# Reshaping a nanobody against a DUF1524 protein

A glutamine on a helix of the target, a DUF1524 domain-containing protein from Actinomycetota, sat where all three binding loops (CDRs) of the starting nanobody converged. CDR2 also reached a nearby target strand, and framework residues joined the interface.

Target sequence: MAAHTGYSRAKFSSGWGSIAQGDRTCDLRNYILTRDLTKITRKAYDWCLVATGDLKDPYTGKLIHFVRGVKTSNAVQIDHVVALSNAWGTGAQRISETSRYQLANDPLNLLAVDGPTNSSKSDKDASLFLPRVGYQCKYVARQLAVKKRYKLWVTSPEKSAMLRVLNTCPKQNLP

Starting nanobody, 112 residues: EVQLVESGGGLVQAGGSLRLSCVASGIDLSIYSLAWYRQPPGNERDWVATIFNGIIISADSVKGRFTVSRDNAKNTLYLQMNSLEPEDTATYYCWDEGNRIWGQGTLVTVSS

The predicted pose of the binder on its target:
């Protein structure tokens, strides 16, 4: 585990990137909401903005009705599946600044999830946080795919936890 | 032979616009990561913007003014530069990270 000295979110991003959706360019947060939610409605004045939708939360399995608003938007948050602070401590401080920007904006590392669960997960690795049992195999596989793409390592406790999960799902492929 | 060739540079007044092109020949542009960099006179090469897997990220100094796009049918990466400032004066290079090749550069000069 490398030291956490020098970590800040600014090392990874100054905000969400963007992506083309047809003839328009939308911010990445709304792109992920579009990918992960069903029954989506959009704001009339800006098609990029997701107004409502349903999330079957991968972390808890619960159905969450997303409604955009000052007090309601936080019910669904976009999680960095490999948390940025964890990435910093497991090799991101040794890769280029532009690679860190890619890691923070890579849809492979982004998932719409339950807000309270995301807050509880925080920057924990698989040894300290796992989602519901039915998602654990996909969760670990996704974390490994991200860490492989960005040349990050796993700590010994993290590896042990990931192996325990993966031993229950020998057919699980990396995403 | 694999090559990236930039074009569209030139002299422009502050506040003006330019569109740069980077055309790949001999290979398809990578799906991993394509970027624009720039080298101001007497300085190191600085990152400008990247497109990877359809996602666009930009340096703060150009955010809102520069836009990256690609046209796969023409095997071309574009940089649209608006509201140009004298500080944008540089040689602009395209970089194909997946194929690990640089273009030769195109000079942009922004006069006050």
């Amino acid at each position: 585990m490398a030291a956490h000295t020098g970590y800040s979110r600014a090392k990874f991003s100054s905000g969400w990137g963007s992506i083309a959706q047809g003839d328009r360019t939308c911010d990445l947060r709304n792109y992920i909401l579009t990918r992960d939610l069903t029954k989506i409605t959009r704001k009339a004045y800006d098609w990029c903005l997701v107004a409502t939708g349903d999330l079957k939360d991968p972390y808890t399995g619960k159905l969450i009705h997303f409604v955009r608003g000052v007090k309601t938007s936080n019910a669904v948050q976009i999680d960095h599946v490999v948390a940025l602070s964890n990435a910093w401590g497991t090799g991101a401080q040794r890769i280029s600044e532009t690679s860190r920007y890619q890691l923070a904006n890579d849809p492979l590392n982004l998932l719409a999830v339950d807000g309270p669960t995301n807050s509880s997960k925080s920057d924990k690795d698989a040894s300290l946080f796992l989602p519901r049992v039915g998602y654990q195999c996909k969760y670990v596989a996704r974390q490994l795919a991200v860490k492989k793409r960005y040349k990050l390592w796993v700590t010994s406790p993290e590896k042990s936890a990931m192996l325990r999960v993966l031993n229950t799902c020998p057919k699980q492929n990396l995403p | 032979e694999v090559q990236l060739v930039e074009s569209g540079g030139g002299l422009v007044q502050a506040g003006g616009s330019l569109r740069l092109s980077c055309v790949a020949s001999g290979i398809d542009l990578s799906i991993y990561s394509l970027a624009w960099y720039r080298q101001p006179p007497g300085n190191e090469r600085d990152w400008v913007a990247t497109i990877f897997n359809g996602i666009i990220i930009s340096a703060d100094s150009v955010k809102g003014r520069f836009t990256v796009s690609r046209d796969n049918a023409k095997n071309t990466l574009y940089l649209q530069m608006n509201s140009l400032e004298p500080e944008d004066t540089a040689t602009y290079y395209c970089w194909d990270e997946g194929n690990r090749i640089w273009g030769q550069g195109t000079l942009v000069t922004v006069s006050s």

All structures and binding effects here were computed, and only experiments could confirm them. Numbering runs sequentially along each chain and follows no antibody scheme. Each step began from the current lead, the best design up to that point.

## Step 1: Position 57

With phenylalanine in place of Ile57, the predicted binding outlook was strongly negative. In CDR2, the isoleucine had rested against the target helix at Tyr101, Gln102 and Asn105. The variant had no reliable binding pose, which suggested that a rigid aromatic ring was too bulky there. The starting design remained the current lead.

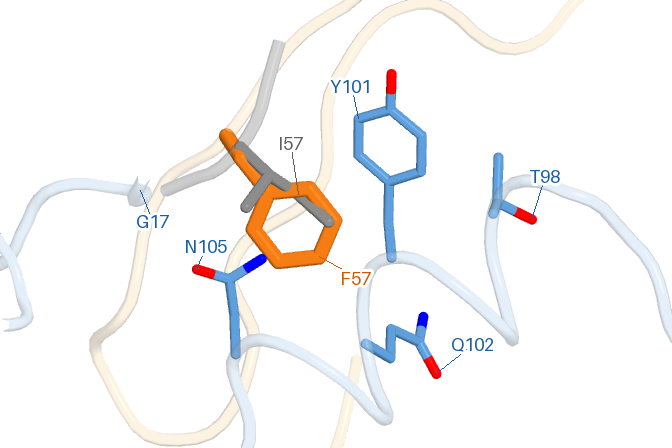
Phenylalanine in place of Ile57 near target Tyr101, Gln102 and Asn105, with the old side chain gray, the new one orange and target residues blue. Here and below, any dashes link polar atoms that lie close in one sampled model; some don't hold up in repeat predictions, and the text doesn't count them.

## Step 2: Positions 57 and 58

Compared with the current lead, the binder carrying valine in place of Ile57 and tyrosine in place of Ser58 showed a predicted loss of affinity and was dropped. Valine kept target Asn105 but no longer reached Tyr101 or Gln102, and binder Glu97 lost its hydrogen bond to Gln102. Tyr58 gained a backbone hydrogen bond to target Ser14, while contacts around target Thr98 rearranged. Thinner packing on the helix was a plausible cause, although neither replacement was tested alone.

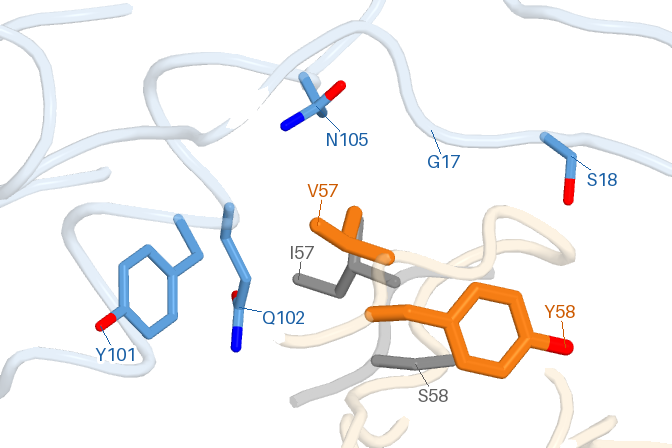
Valine in place of Ile57 and tyrosine in place of Ser58, near target Ser18, Tyr101, Gln102 and Asn105.

## Step 3: Positions 54, 55, 57 and 97

Against the current lead, the variant with tyrosine in place of Gly54, leucine in place of both Ile55 and Glu97, and phenylalanine in place of Ile57 lost heavily on predicted affinity. Ile55 had nestled among target Ile19, Leu28 and Pro107, and binder Glu97 had hydrogen-bonded to target Gln102. No dependable complex emerged. Given step 1, Phe57 could have been enough to cause this, so the other replacements could not be judged.

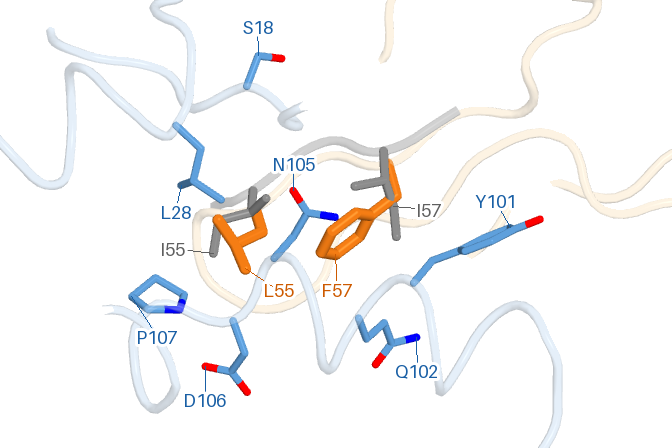
Phenylalanine in place of Ile57 and leucine in place of Ile55, overlaid on the earlier pose near target Leu28, Tyr101, Asn105 and Pro107.

## Step 4: Positions 52 to 55

Serine in place of both Phe52 and Gly54, isoleucine in place of Asn53 and histidine in place of Ile55 were together expected to lower affinity sharply. Phe52 had covered target Gln102, Asn105 and Asp106, whereas Asn53 and Gly54 had only grazed the target strand. The variant could not be placed with confidence, perhaps because it gave up that ring while putting a polar histidine into a hydrophobic patch.

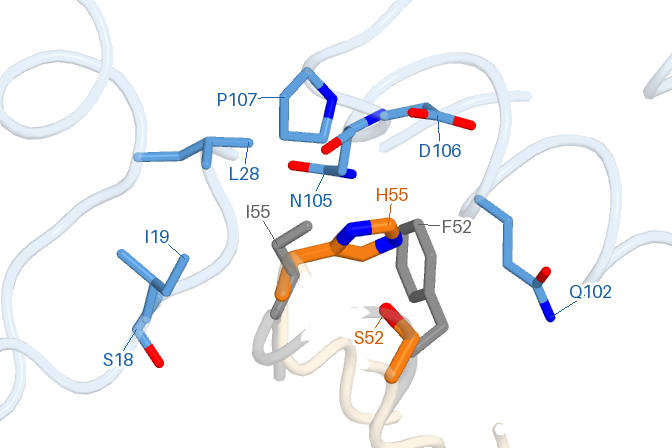
Histidine in place of Ile55 and serine in place of Phe52, overlaid on the earlier pose near target Ile19, Leu28, Gln102 and Pro107.

## Step 5: Positions 33, 52 and 54

What phenylalanine in place of Ser33, leucine in place of Phe52 and isoleucine in place of Gly54 did to modelled binding was reduce it greatly. No convincing pose remained. The CDR1 serine had hydrogen-bonded to target Gln102, which a phenylalanine side chain cannot do, and the ring at 52 was gone too. Disturbing both partners of that glutamine may have been the cost. The current lead stood.

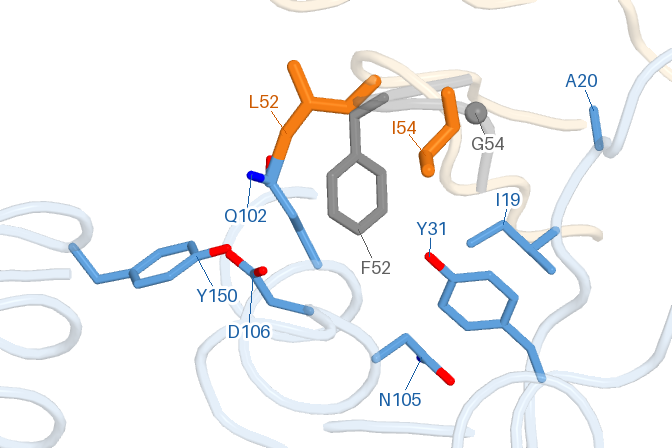
Leucine in place of Phe52 and isoleucine in place of Gly54, near target Ile19, Ala20, Gln102 and Asp106.

## Step 6: Position 56

Taken alone, proline in place of Ile56 was predicted to bind far less tightly than the current lead. Ile56 had formed a main-chain hydrogen bond with the backbone of target Ser18, and the variant yielded no trustworthy pose. Proline lacks an amide hydrogen and restricts backbone shape, so it probably disrupted this pairing with the strand.

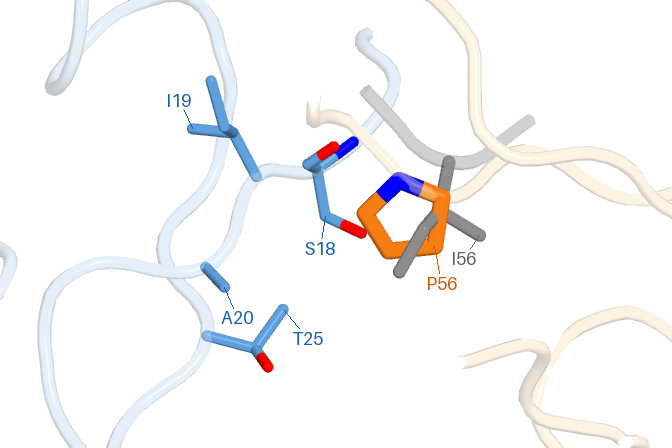
Proline in place of Ile56, overlaid on the earlier pose near target Ser18, Ile19 and Ala20.

## Step 7: Position 55

For valine in place of Ile55, the computed binding outlook was positive, and the variant became the current lead. Valine met the same target residues, Ile19, Leu28 and Pro107, so the contacts alone did not explain the gain. A side chain one carbon smaller, still branched beside the backbone, may have fitted the patch more easily.

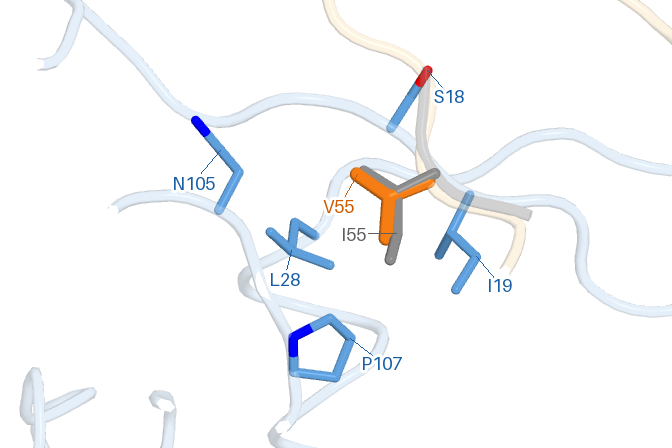
Valine in place of Ile55, near target Ile19, Leu28 and Pro107.

## Step 8: Positions 32, 33 and 98

Compared with the current lead, the binder carrying serine in place of Tyr32, threonine in place of Ser33 and asparagine in place of Gly98 showed a predicted gain in affinity. All three were carried forward. Binder positions 32 and 98 had no lasting target contact before or after, and the hydrogen bond from position 33 to target Gln102 faded to a glancing touch. Binder Lys63 gained a hydrogen bond to the backbone of target Ser14, but the source of the improvement stayed unclear.

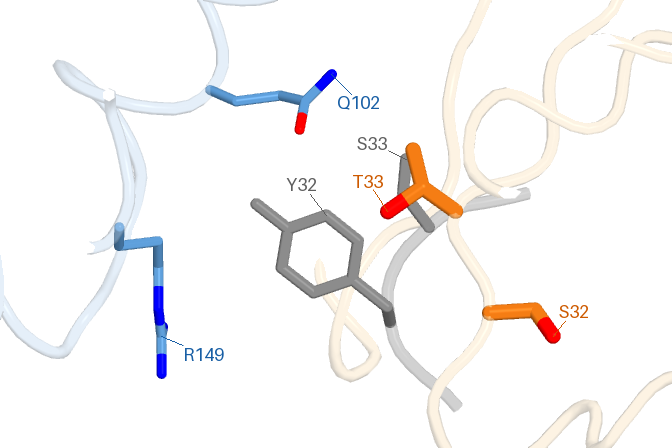
Threonine in place of Ser33 and serine in place of Tyr32, with target Gln102 and Arg149.

## Step 9: Positions 54 and 97

Against the current lead, the variant with leucine in place of Gly54 and asparagine in place of binder Glu97 won on predicted affinity and was adopted. Where glycine had skimmed the strand, leucine lay against target Ile19 and Ala20 and paired its backbone with that of Ala20. In CDR3, Asn97 traded the hydrogen bond to target Gln102 for bonds to Ser96 and Ser99, plus packing against Thr98.

Binder Thr33 now bonded to and packed against target Gln102, and binder Tyr37 bonded to the target's own Glu97. Binder Trp47 and Ile57 lost contact with target Thr98 and Gln102, respectively. Either the added strand coverage or the new polar network could have driven the gain.

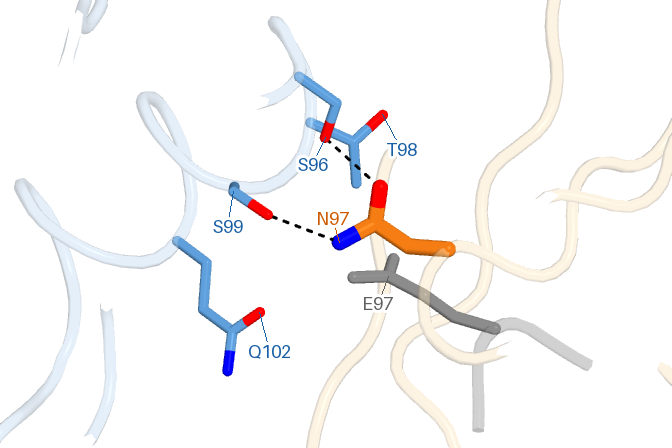
Asparagine in place of binder Glu97, near target Ser96, Thr98, Ser99 and Gln102.

## Step 10: Positions 29, 53, 56 and 58

Isoleucine in place of Leu29, aspartate in place of Asn53, phenylalanine in place of Ile56 and tyrosine in place of Ser58 were together expected to raise affinity, and all entered the current lead. Phe56 preserved the backbone bond to target Ser18, consistent with the main chain mattering most there. The other three made no persistent target contact, and binder Phe52 lost touch with target Asn105. The contacts left this gain unexplained.

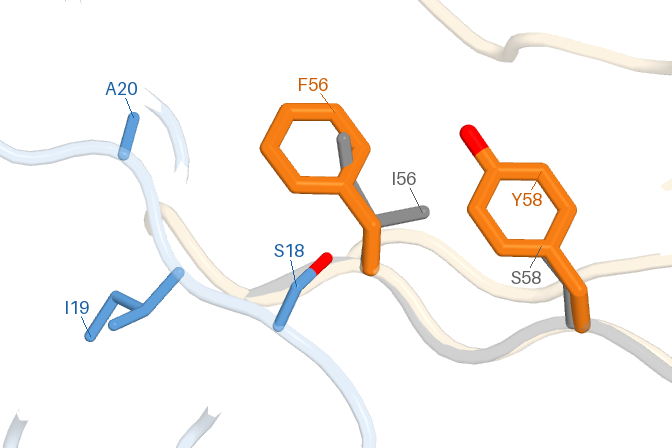
Phenylalanine in place of Ile56 and tyrosine in place of Ser58, with target Ser18, Ile19 and Ala20.

## Step 11: Position 52

What valine in place of Phe52 did to predicted binding was reduce it. The ring had spanned target Gln102 and Asp106, while valine reached only Gln102. This surface appeared to reward a broad side chain, and phenylalanine stayed.

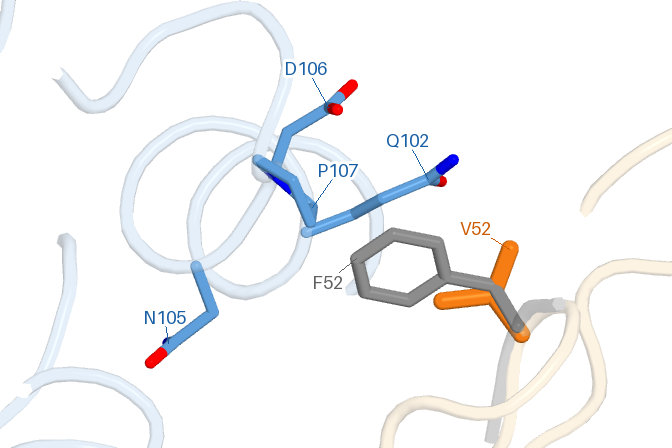
Valine in place of Phe52, near target Gln102, Asn105 and Asp106.

## Step 12: Position 100

Taken alone, asparagine in place of Arg100 was predicted to bind about as tightly as the current lead. The CDR3 arginine had only brushed target Ser96, and asparagine made no stable contact. The positive charge seemed to contribute little, and the replacement was not kept.

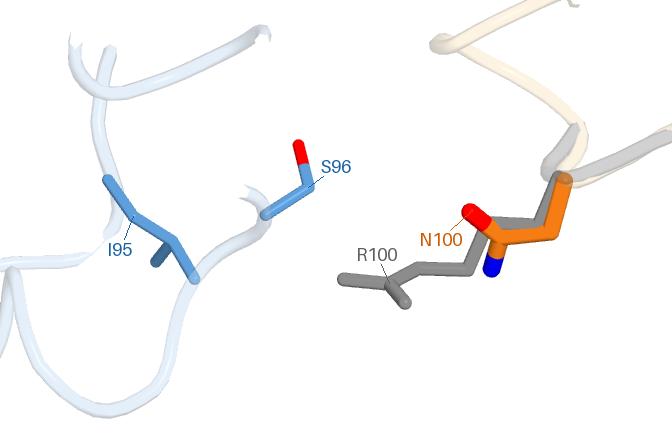
Asparagine in place of Arg100, with target Ile95 and Ser96.

## Step 13: Positions 33 and 52

With leucine in place of Thr33 and proline in place of Phe52, the computed binding outlook was strongly negative. Both original residues had engaged target Gln102, and the variant found no credible pose. Leucine offered no hydroxyl for hydrogen bonding, while proline removed the aromatic surface and may have distorted CDR2. Their effects could not be separated.

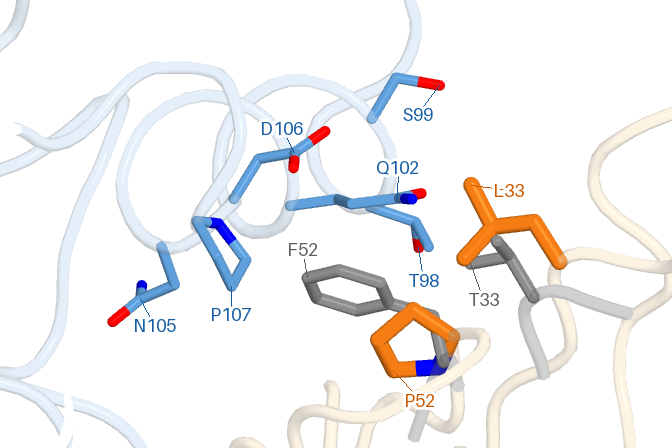
Leucine in place of Thr33 and proline in place of Phe52, near target Thr98, Gln102 and Asp106.

## Step 14: Position 55

Compared with the current lead, the binder carrying leucine in place of Val55 showed a predicted loss of affinity. Leucine kept target Leu28 but exchanged the nonpolar Ile19 and Pro107 for polar Asn105. Its longer reach and more distant branch point apparently suited the patch less well, and valine stayed.

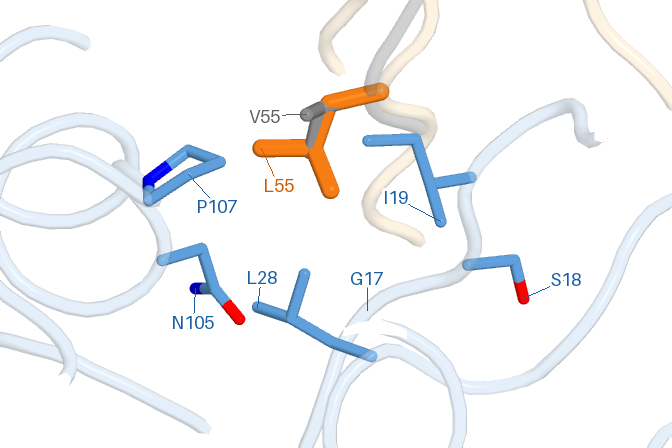
Leucine in place of Val55, near target Ile19, Leu28, Asn105 and Pro107.

## Step 15: Positions 33, 50, 52 and 54

Against the current lead, the variant with serine in place of Thr33, histidine in place of Thr50, threonine in place of Phe52 and tryptophan in place of Leu54 lost by a wide margin on predicted affinity. Ser33 kept the hydrogen bond to target Gln102 without the packing, and Thr52 fell short of target Asp106. His50 held target Thr98 and added Gln102.

Trp54 retained target Ile19 and the backbone bond to Ala20, but shifted its packing from Ala20 to Pro107, which binder Val55 no longer touched. Crowding by tryptophan and the missing ring at 52 were both plausible contributors.

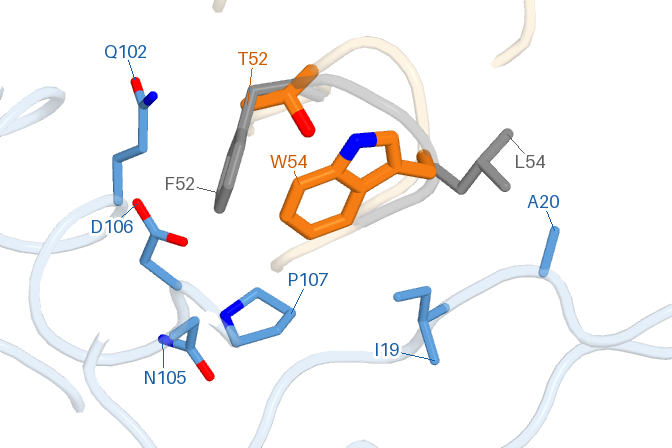
Tryptophan in place of Leu54 and threonine in place of Phe52, near target Ile19, Ala20, Gln102 and Pro107.

## The resulting design and the target's preferences

The best design overall came from step 10 and included the replacements from steps 7, 8 and 9. It was predicted to bind far better than the start, with a confidently modelled interface.

Final sequence: EVQLVESGGGLVQAGGSLRLSCVASGIDISISTLAWYRQPPGNERDWVATIFDLVFIYADSVKGRFTVSRDNAKNTLYLQMNSLEPEDTATYYCWDNNNRIWGQGTLVTVSS

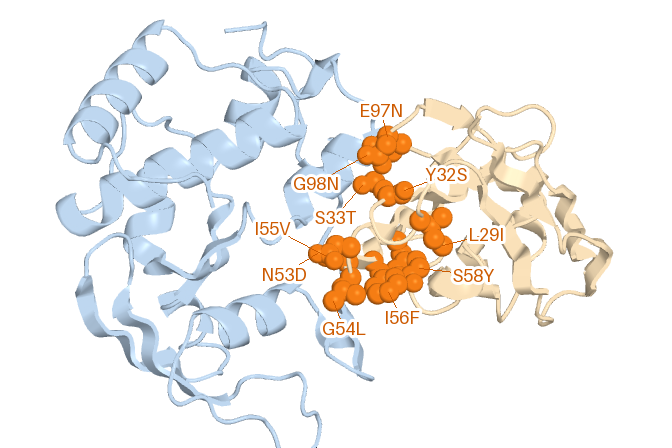
The whole final complex, with the target pale blue, the binder pale orange and side chains that differ from the start as orange spheres.

Along the target strand, the predictions favored a CDR2 backbone free to pair with Ser18 and Ala20, through binder positions 56 and 54. Leucine at 54 added nonpolar cover, and position 56 accepted isoleucine or phenylalanine. The target's Ile19, Leu28 and Pro107 patch preferred a compact valine at 55.

Around the target helix, they favored a small hydroxyl-bearing residue at binder position 33 and phenylalanine at 52 for Gln102, with isoleucine at 57 for Tyr101 and Asn105. A short polar asparagine at 97 matched target Ser96 and Ser99, though it was never tested alone. Binder Tyr37, Trp47, Thr50, Asp60 and Trp95 completed the interface unchanged.

The predictions argued against proline at 56, phenylalanine at 57, leucine at 55 and shrinking the ring at 52. Bulky hydrophobic residues at 33 also looked unfavorable, but appeared only alongside other replacements.